The target is an Apple domain-containing protein from Potamilus streckersoni, possibly a single domain of it, with the sequence: MRNKEDFVCIILILLIEYALSQDKCERGPCLGQFTFGHFLPRSVFTTKYEVSPYQCVIECLLRKQRCKSFNYRRSALSCQLCEEDSGPGGINLQPKAGLDHSNINTWRNIPVGHCKERNCSWTERCDSSKADSKSACVKMGNNLDAVLPSI

The starting design is a 71-residue minibinder with the sequence: GVKMAFEKPGDDLSFALYIEKDDGFSDEEIEEILKKAKEFISEEFGIDASKLEVSYYESKKYDEYRFKVKK

This is the structural model for those sequences.
């Protein structure tokens, strides 16, 4: 019926329709890989709270020299950034309901907005949807009482 | 933008679509996005769209729709 080029065009049309009100994924959908129901049991160096899975991706991408993967816990809206990845030659994942794991190198076409221009403090997260770099760093909520930098 | 992730352990594929609440989509727009996501998964990964089961998770910051292949 339709070939892949027509399907990709439909997806791009959806992205264009929403470009005026939000960040857009350039050159197609924002696509990455999770291993659902699993986590990396070590190498976490920081945890971000009150973030969506997409915001977790942004936090890891902004630390590209150190962050290789992350664990995301949906019930806590928390994002554990990891220095190591999973897979061949890496650390074995362990099953855990409610946790999802992703290697950062599986994520492409992620718009980072003004986050690329700003280093936020360890008590902040970066919001890629903000209109300028001065407002991109947002303080994390009361759950930050337990957050400590790994260094 | 449309935010998707997939899991590919062997031959068992599953997908998650994440819709941030701050995007402000209406219910009708979300329904269309889900339809388009099924079409994308079907065409890109060669999966019969009628075999995709959808489950839903809501939180304060996002909605999540998981697509799994039923036998």
């Amino acid at each position: 019926m339709r070939n892949k080029e027509d399907f990709v065009c439909i997806i791009l049309i959806l992205l264009i329709e929403y470009a005026l009100s939000q960040d857009k994924c350039e050159r197609g959908p924002c696509l990455g890989q999770f291993t659902f129901g699993h986590f990396l049991p070590r190498s976490v160096f920081t945890t971000k709270y009150e973030v969506s899975p997409y915001q977790c991706v942004i936090e890891c991408l902004l630390r590209k020299q150190r962050c290789k993967s992350f664990n995301y816990r949906r019930s806590a809206l928390s994002c554990q950034l990891c220095e190591e990845d999973s897979g061949p030659g890496g650390i074995n994942l362990q099953p855990k309901a409610g946790l999802d794991h992703s290697n950062i190198n599986t994520w492409r076409n992620i718009p980072v907005g003004h986050c690329k221009e700003r280093n936020c403090s360890w008590t902040e997260r970066c919001d890629s949807s903000k209109a300028d770099s001065k407002s991109a760093c947002v303080k994390m909520g009361n759950n930050l009482d337990a957050v400590l930098p790994s260094i | 933008g449309v935010k998707m992730a997939f899991e590919k352990p062997g031959d068992d594929l599953s997908f998650a679509l994440y819709i941030e609440k701050d995007d402000g989509f209406s219910d009708e727009e979300i329904e269309e996005i889900l339809k388009k996501a099924k079409e994308f998964i079907s065409e890109e990964f060669g999966i019969d769209a009628s075999k995709l089961e959808v489950s839903y998770y809501e939180s304060k910051k996002y909605d999540e729709y998981r697509f799994k292949v039923k036998k």

The site centres on a target strand running from Cys30 to Gln33, with which the binder's first strand pairs through backbone hydrogen bonds. Nearby, the target offers Phe34, Phe36, Pro53, Tyr54 and Trp107 for packing, and a mixed patch around Tyr72, Arg74, Leu77 and Asp100. Every structure and change in binding described here is computed, with none measured in the laboratory. Each round makes replacements in the binder and is judged against the incumbent, the best design up to that point.

Round 1 combines Gly1Gln, Asp23Leu and Glu43Trp, and this form is predicted to grip the target less tightly. Binder loop residues Gly1 and Asp23 only graze the target around Gln22, and Glu43, in the first helix, has no lasting contact. The variant cannot be placed reliably, and such marginal contacts do not explain why. The starting design stays.

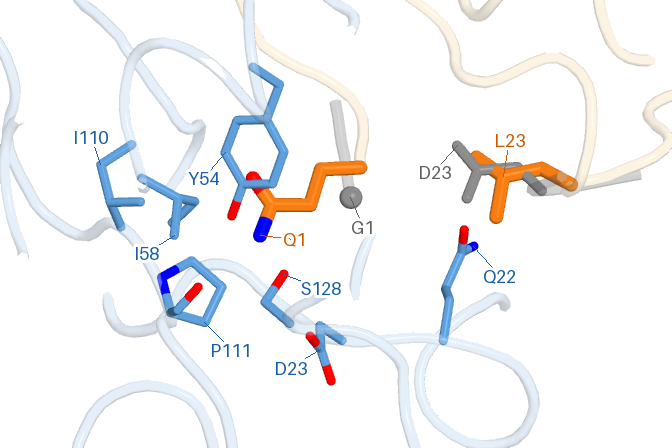
Gly1Gln and Asp23Leu are laid onto the earlier pose near target Gln22 and Asp23, with old side chains gray, new ones orange and target residues blue. In every panel, a dashed line is a polar contact in that particular model; the text goes by what most predictions agree on, which may be fewer bonds.

Round 2 introduces Val2Thr, Tyr18Ile and Arg66Tyr, after which predicted affinity is reduced. Binder Val2 has no steady partner, but Tyr18, in the second strand, rests against target Phe34 and Pro53, and Arg66, in the fourth, meets target Phe36 and Asp100. Either loss could matter, although the variant's placement is too uncertain to say. The set is dropped.

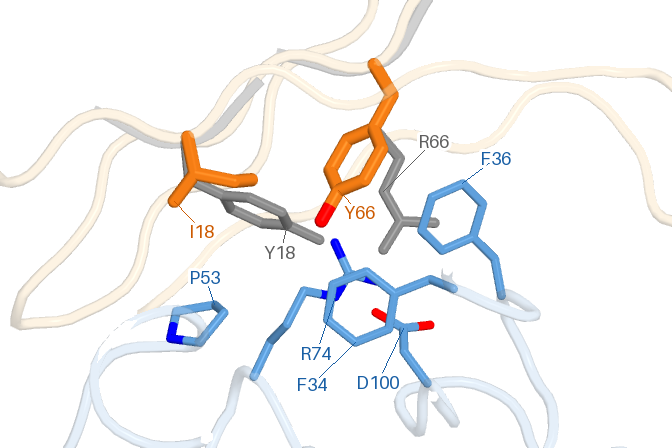
Arg66Tyr and Tyr18Ile are laid onto the earlier pose beside target Phe34, Phe36, Pro53 and Asp100.

Round 3 tests Arg66Tyr alone, and the computed verdict is an impaired binder. The arginine lies against target Phe36 and forms a salt bridge with target Asp100, despite the like charge of target Arg74 nearby. Tyrosine yields no dependable pose, perhaps because a rigid, neutral ring fits here less well than a long, flexible cation. Arg66 is kept.

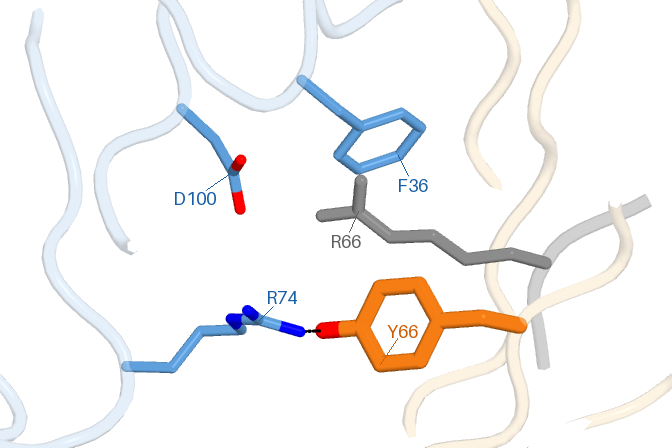
Arg66Tyr is shown with target Phe36, Arg74 and Asp100.

In round 4, Tyr62Ser is predicted to weaken binding. From the fourth strand, the binder's tyrosine nestles among target Ser52, Pro53, Tyr72 and Leu77. Serine is probably too small to fill this largely nonpolar space, and the variant finds no convincing position. Tyr62 remains.

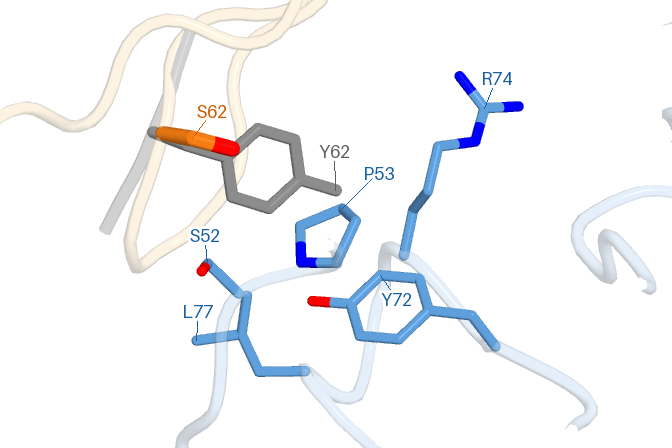
Tyr62Ser is laid onto the earlier pose among target Ser52, Pro53, Tyr72 and Leu77.

Round 5 brings Glu64Lys, which is expected to be a weaker binder than the incumbent. The fourth-strand glutamate forms a salt bridge with target Arg74 while sitting close to target Asp100. Lysine might suit the aspartate, but it would face the arginine with a like charge. That repulsion is a plausible cause, though there is no reliable pose to confirm it, and Glu64 stays.

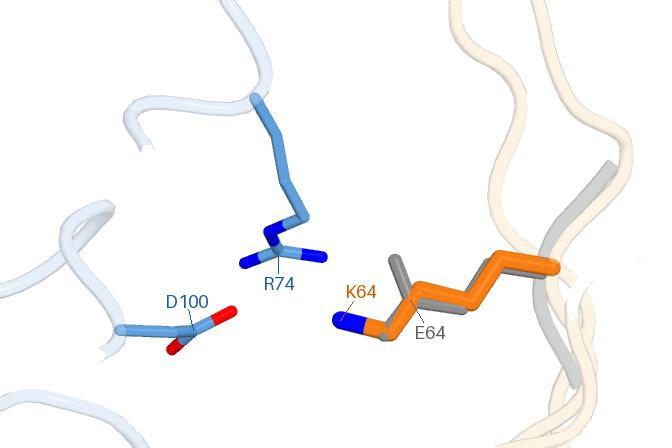
Glu64Lys is laid onto the earlier pose near target Arg74 and Asp100.

In round 6, the Phe6Gln form is predicted to grip the target far more tightly. The first-strand phenylalanine lies over target Gly32 and Gln33, with backbone hydrogen bonds to target Gly32 and Phe34. Glutamine keeps only the bond to Gly32, and the pose shifts. Binder Glu20 now touches target Tyr54 and binder Lys60 forms a salt bridge with target Glu50, while binder Glu7 loses its hydrogen bond to the target Phe36 backbone. The gain may therefore owe more to reseating than to glutamine's own contacts. This variant becomes the incumbent.

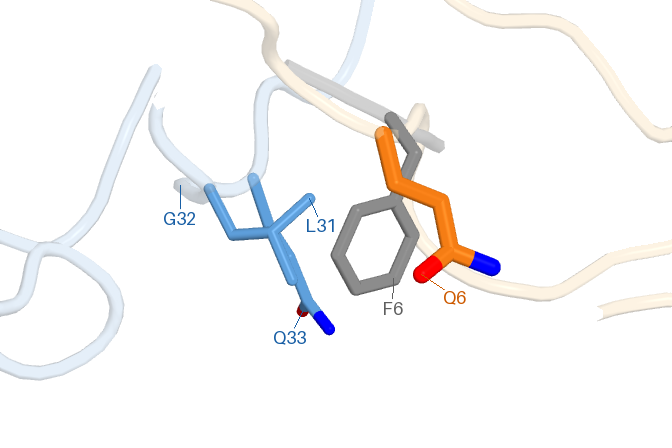
Phe6Gln is shown beside target Leu31, Gly32 and Gln33.

After Lys3Ile in round 7, modelled affinity is improved. The first-strand lysine lies against target Cys30 and Tyr54, whereas isoleucine, with another shift in pose, meets target Tyr54 and Trp107. A branched hydrocarbon probably suits these aromatic rings better than a charged chain, and it also favors strand geometry. Ile3 is carried forward.

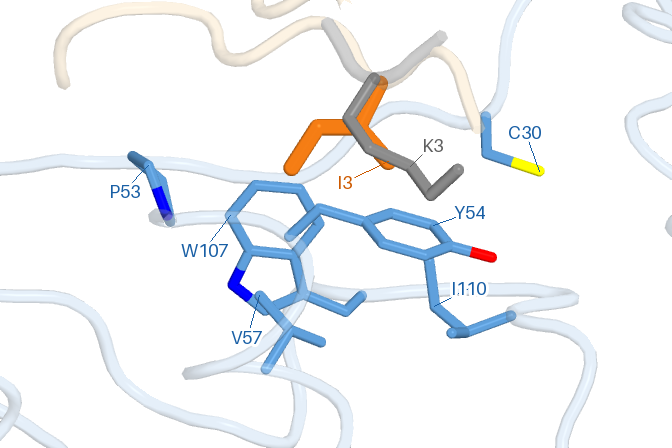
Lys3Ile is shown near target Cys30, Tyr54 and Trp107, with the old binder laid onto the new pose.

Round 8 tests Glu32Lys, and the prediction is an equivalent binder. Neither side chain at this first-helix position holds a contact with the target, which may be why the charge reversal is tolerated. Binder Lys8 gains a contact with target Thr35 without evident benefit, and the incumbent stands.

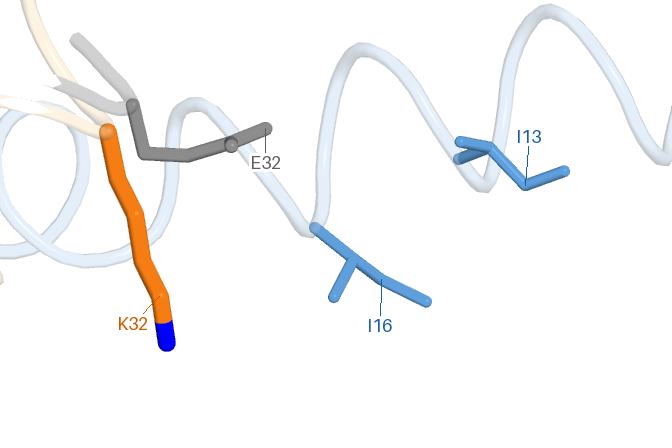
Glu32Lys is shown with target Ile13 and Ile16.

In round 9, Tyr57Glu leaves predicted binding essentially unchanged. The third-strand tyrosine leans on target Arg74, but glutamate, despite its complementary charge, finds no steady partner. As the pose shifts, binder Lys61 reaches target Val51 and binder Arg66 loses its salt bridge to target Asp100. The lost contacts seem either minor or compensated, and the replacement is not adopted.

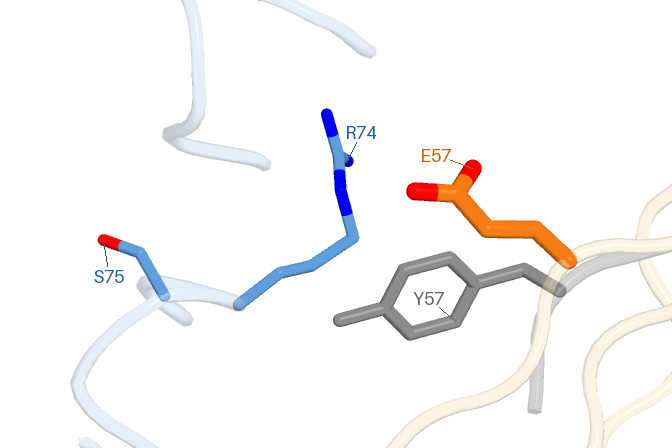
Tyr57Glu is shown near target Arg74 and Ser75.

Round 10 combines Glu32Ile, Glu44Tyr and Ser59Arg, giving what is expected to be a far weaker binder. The two helix positions lack steady target contacts before and after. In a binder loop, Ser59 merely brushes target Leu77, whereas Arg59 puts positive charge near target Arg74. The pose moves: binder Tyr57 and Glu64 lose target Arg74, and binder Arg66 loses target Asp100, although binder Phe40 gains target Leu31. Repulsion is a reasonable suspect, but Ser59Arg is not tested alone. All three are discarded.

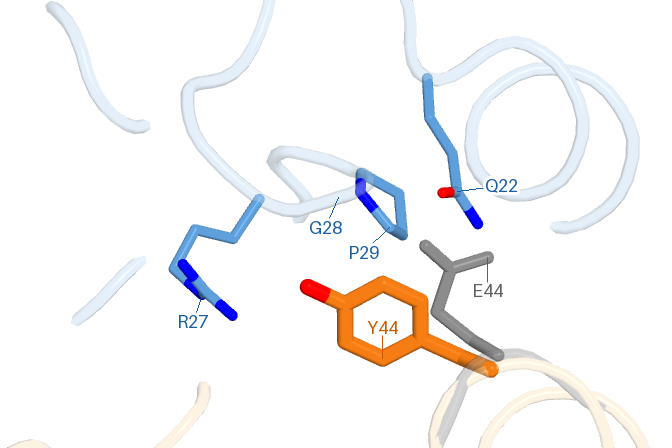
Glu44Tyr is shown near target Gln22, Arg27 and Pro29, with the old binder laid onto the new pose.

In round 11, the form bearing Tyr18Arg, Glu44Lys and Glu64Asp is predicted to hold the target far less tightly. It puts a charge where binder Tyr18 covers target Phe34 and Pro53, shortens the acid paired with target Arg74, and reverses a helix charge that has no steady partner. Losing the aromatic packing is a plausible cause, but the variant has no trustworthy pose and the effects are confounded. The incumbent is retained.

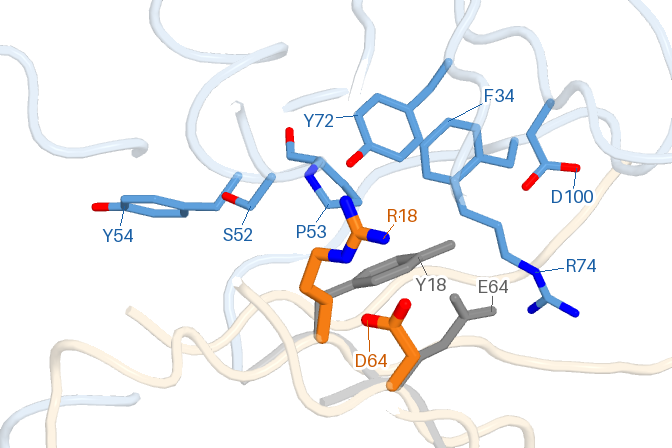
Tyr18Arg and Glu64Asp are laid onto the earlier pose near target Phe34, Pro53 and Arg74.

After Lys60Trp in round 12, computed affinity is about the same. The loop lysine pairs with target Glu50 and touches target Leu77, while tryptophan lies against both. Binder Lys61 also gains target Val51 and Ser52, and binder Lys8 gains target Thr35. Added packing may simply offset the lost salt bridge, and Lys60 stays.

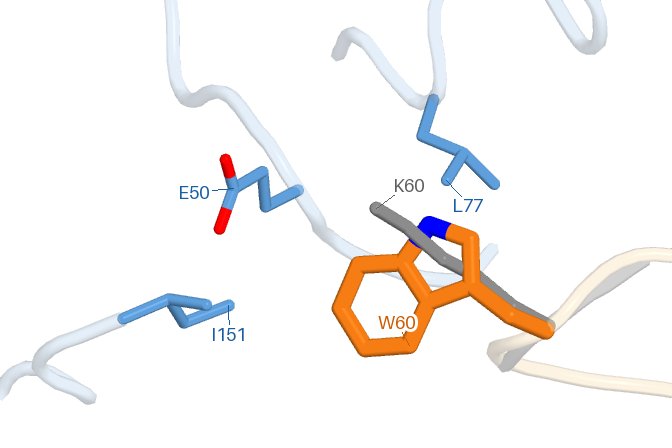
Lys60Trp is shown with target Glu50, Leu77 and Ile151.

Round 13 alters the first strand with Met4Leu, Gln6Phe and Glu7Asp, and the computed verdict is an improved binder. Leu4 keeps methionine's backbone pairing and its contact with target Leu31, and adds target Pro29. Phe6 preserves the backbone bonds that Gln6 by now makes to target Gly32 and Phe34, and covers target Leu31, Gly32 and Gln33. Where Glu7 touches only target Phe36, Asp7 lies along target Phe34, Thr35 and Phe36 and hydrogen-bonds to the backbone of the last. The pose shifts, bringing binder Phe40 onto target Leu31 and costing binder Lys8 a backbone bond to target Phe34.

All three replacements are carried forward, and none can be credited alone. Phenylalanine returns even though its earlier removal brings a large predicted gain, which suggests that its worth may depend on its neighbors and the pose.

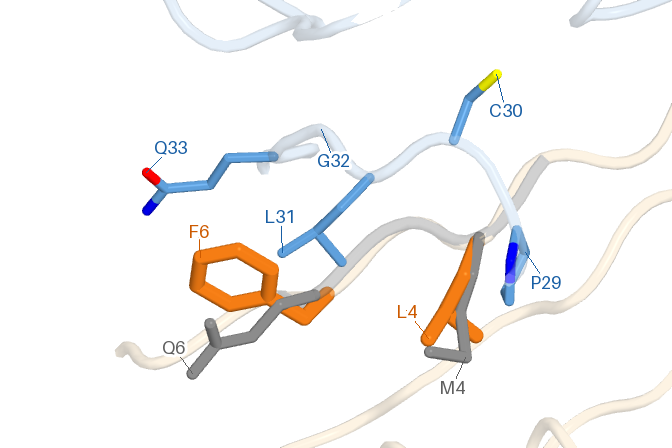
Gln6Phe and Met4Leu are shown along target Pro29 to Gln33.

In round 14, Lys36Glu leaves modelled binding much as it is. Neither residue engages the target from this first-helix position. Binder Arg66 loses its salt bridge to target Asp100, again without apparent cost, so that bridge alone is unlikely to explain round 3. The incumbent is unchanged.

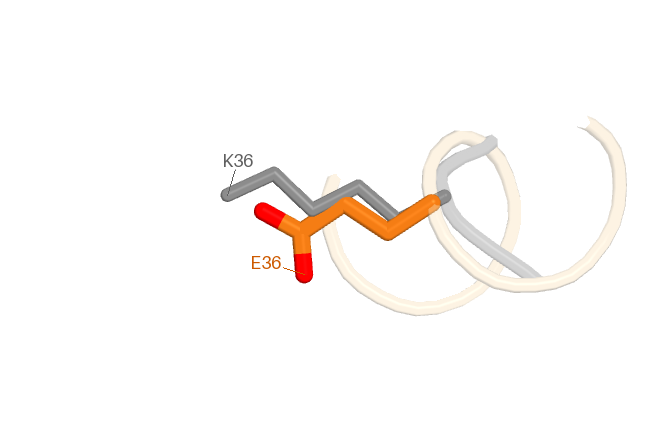
Lys36Glu is shown with no target residue close enough to draw.

Round 15 brings Glu58Ser, expected to bind about as well as the incumbent. This third-strand position has no lasting target contact with either side chain, so its size and charge appear to matter little. Glu58 is kept.

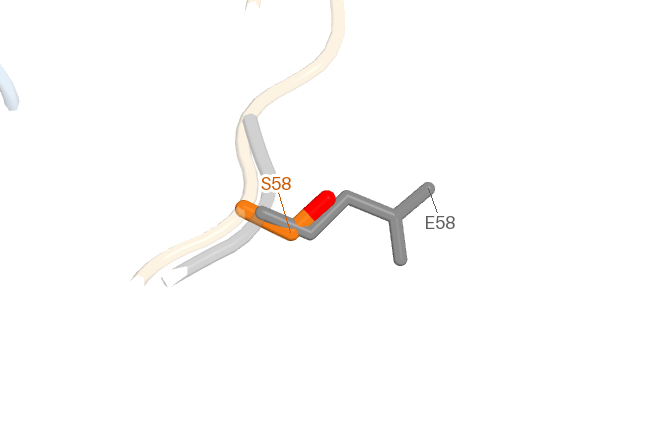
Glu58Ser is shown with no target residue within drawing range.

In round 16, the Glu64Asp form is predicted to grip the target about as tightly. The shorter acid only grazes target Arg74 instead of forming a salt bridge, and binder Arg66 loses target Phe36 and Asp100. Taken with round 5, this suggests that avoiding positive charge at binder position 64 matters more than keeping the bridge. It also turns suspicion in round 11 toward the other replacements, particularly Tyr18Arg. Glu64 remains.

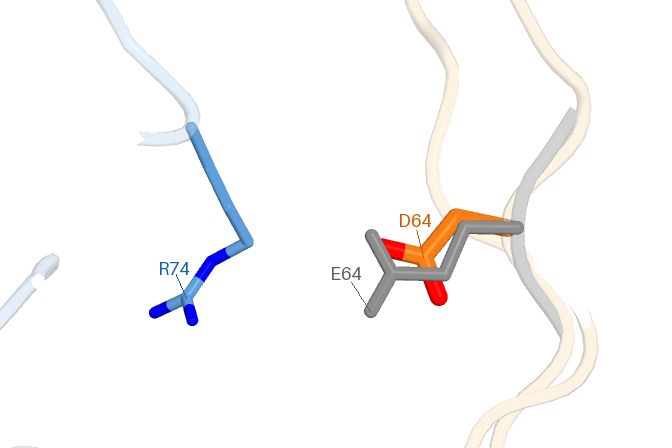
Glu64Asp is shown beside target Arg74.

After Phe6Tyr in round 17, predicted affinity is essentially unchanged. Tyrosine covers target Leu31, Gly32 and Gln33 as phenylalanine does and keeps the same backbone bonds. The added hydroxyl seems neither to help nor to hinder, and Phe6 stays.

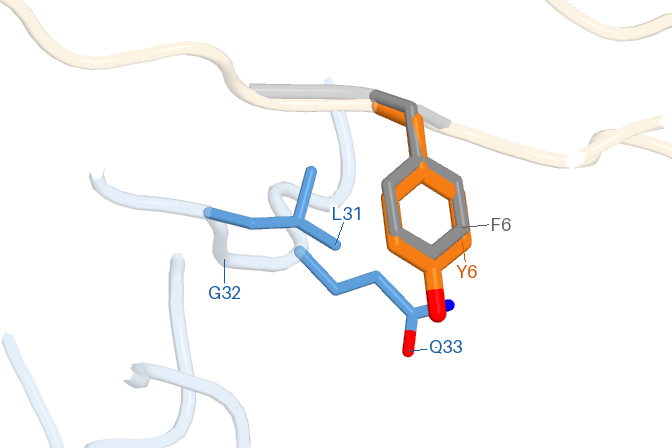
Phe6Tyr is shown against target Leu31, Gly32 and Gln33.

Round 18 combines Leu4Thr, Phe6Ile and Glu64Lys, and the prediction is a severely impaired binder. Binder positions 4 and 6 lose their backbone pairing, and the strand appears to slide: Thr4 meets target Phe34 and Trp107, Ile6 meets target Thr35 and Phe36, and Val2 displaces Ile3 from target Tyr54 and Trp107. Binder Lys64 meanwhile sits near the like charge of target Arg74. Both slippage and repulsion may contribute, and the set is rejected.

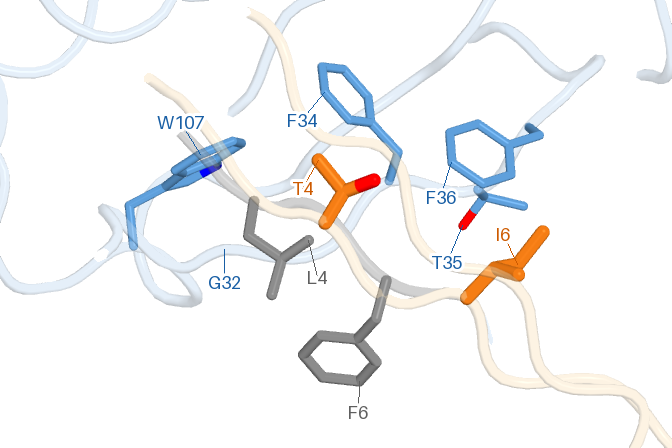
Leu4Thr and Phe6Ile are shown near target Phe34, Thr35, Phe36 and Trp107, with the old binder laid onto the new pose.

In round 19, Asp7Leu is predicted to weaken binding. Leucine still touches target Phe36, but gives up target Phe34 and Thr35 and cannot make aspartate's hydrogen bond to the target backbone. Binder Phe6 also loses its packing against target Leu31 and Gly32, and binder Ala16 leaves target Phe36, though binder Lys8 regains its backbone bond to target Phe34. A short polar side chain probably seats this end of the strand better, and Asp7 is retained.

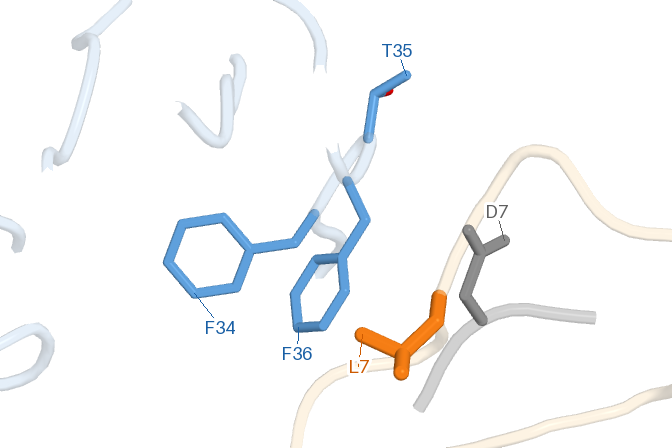
Asp7Leu is shown with target Phe34, Thr35 and Phe36.

The best design overall is the one from round 13. It differs from the start by Lys3Ile, Met4Leu and Glu7Asp, is predicted to bind far better, and has a confidently modelled interface. Its sequence is: GVILAFDKPGDDLSFALYIEKDDGFSDEEIEEILKKAKEFISEEFGIDASKLEVSYYESKKYDEYRFKVKK

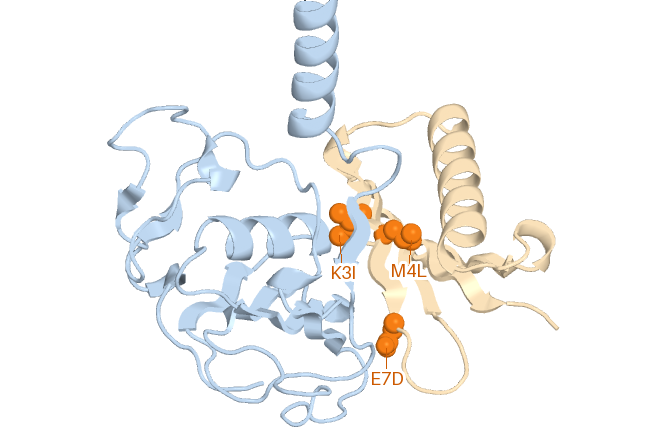
The whole final complex is shown with the target pale blue, the binder pale orange and the side chains that differ from the start as orange spheres.

Against this target, the predictions favor a first strand that pairs by its backbone with target Cys30, Gly32 and Phe34. Along that strand, they favor isoleucine at binder position 3 against target Tyr54 and Trp107, and aspartate over leucine at position 7, where it hydrogen-bonds to the target Phe36 backbone. Leucine at binder position 4, over target Pro29 and Leu31, belongs to the best combination but is never tested alone. In that setting, binder position 6 accepts phenylalanine or tyrosine, although glutamine does much better than phenylalanine in the starting sequence.

Elsewhere on the binder, the predictions favor keeping the aromatic Tyr62 among target Pro53, Tyr72 and Leu77, and, on less direct evidence, Tyr18 over target Phe34 and Pro53. They prefer an acidic residue at binder position 64 and arginine over tyrosine at 66, though individual salt bridges appear dispensable. Single replacements at binder positions 32, 36, 57, 58 and 60 bring no predicted gain. The changes to avoid are those that strip aromatic packing from binder positions 18 and 62, add positive charge beside target Arg74, or pull the first strand out of register.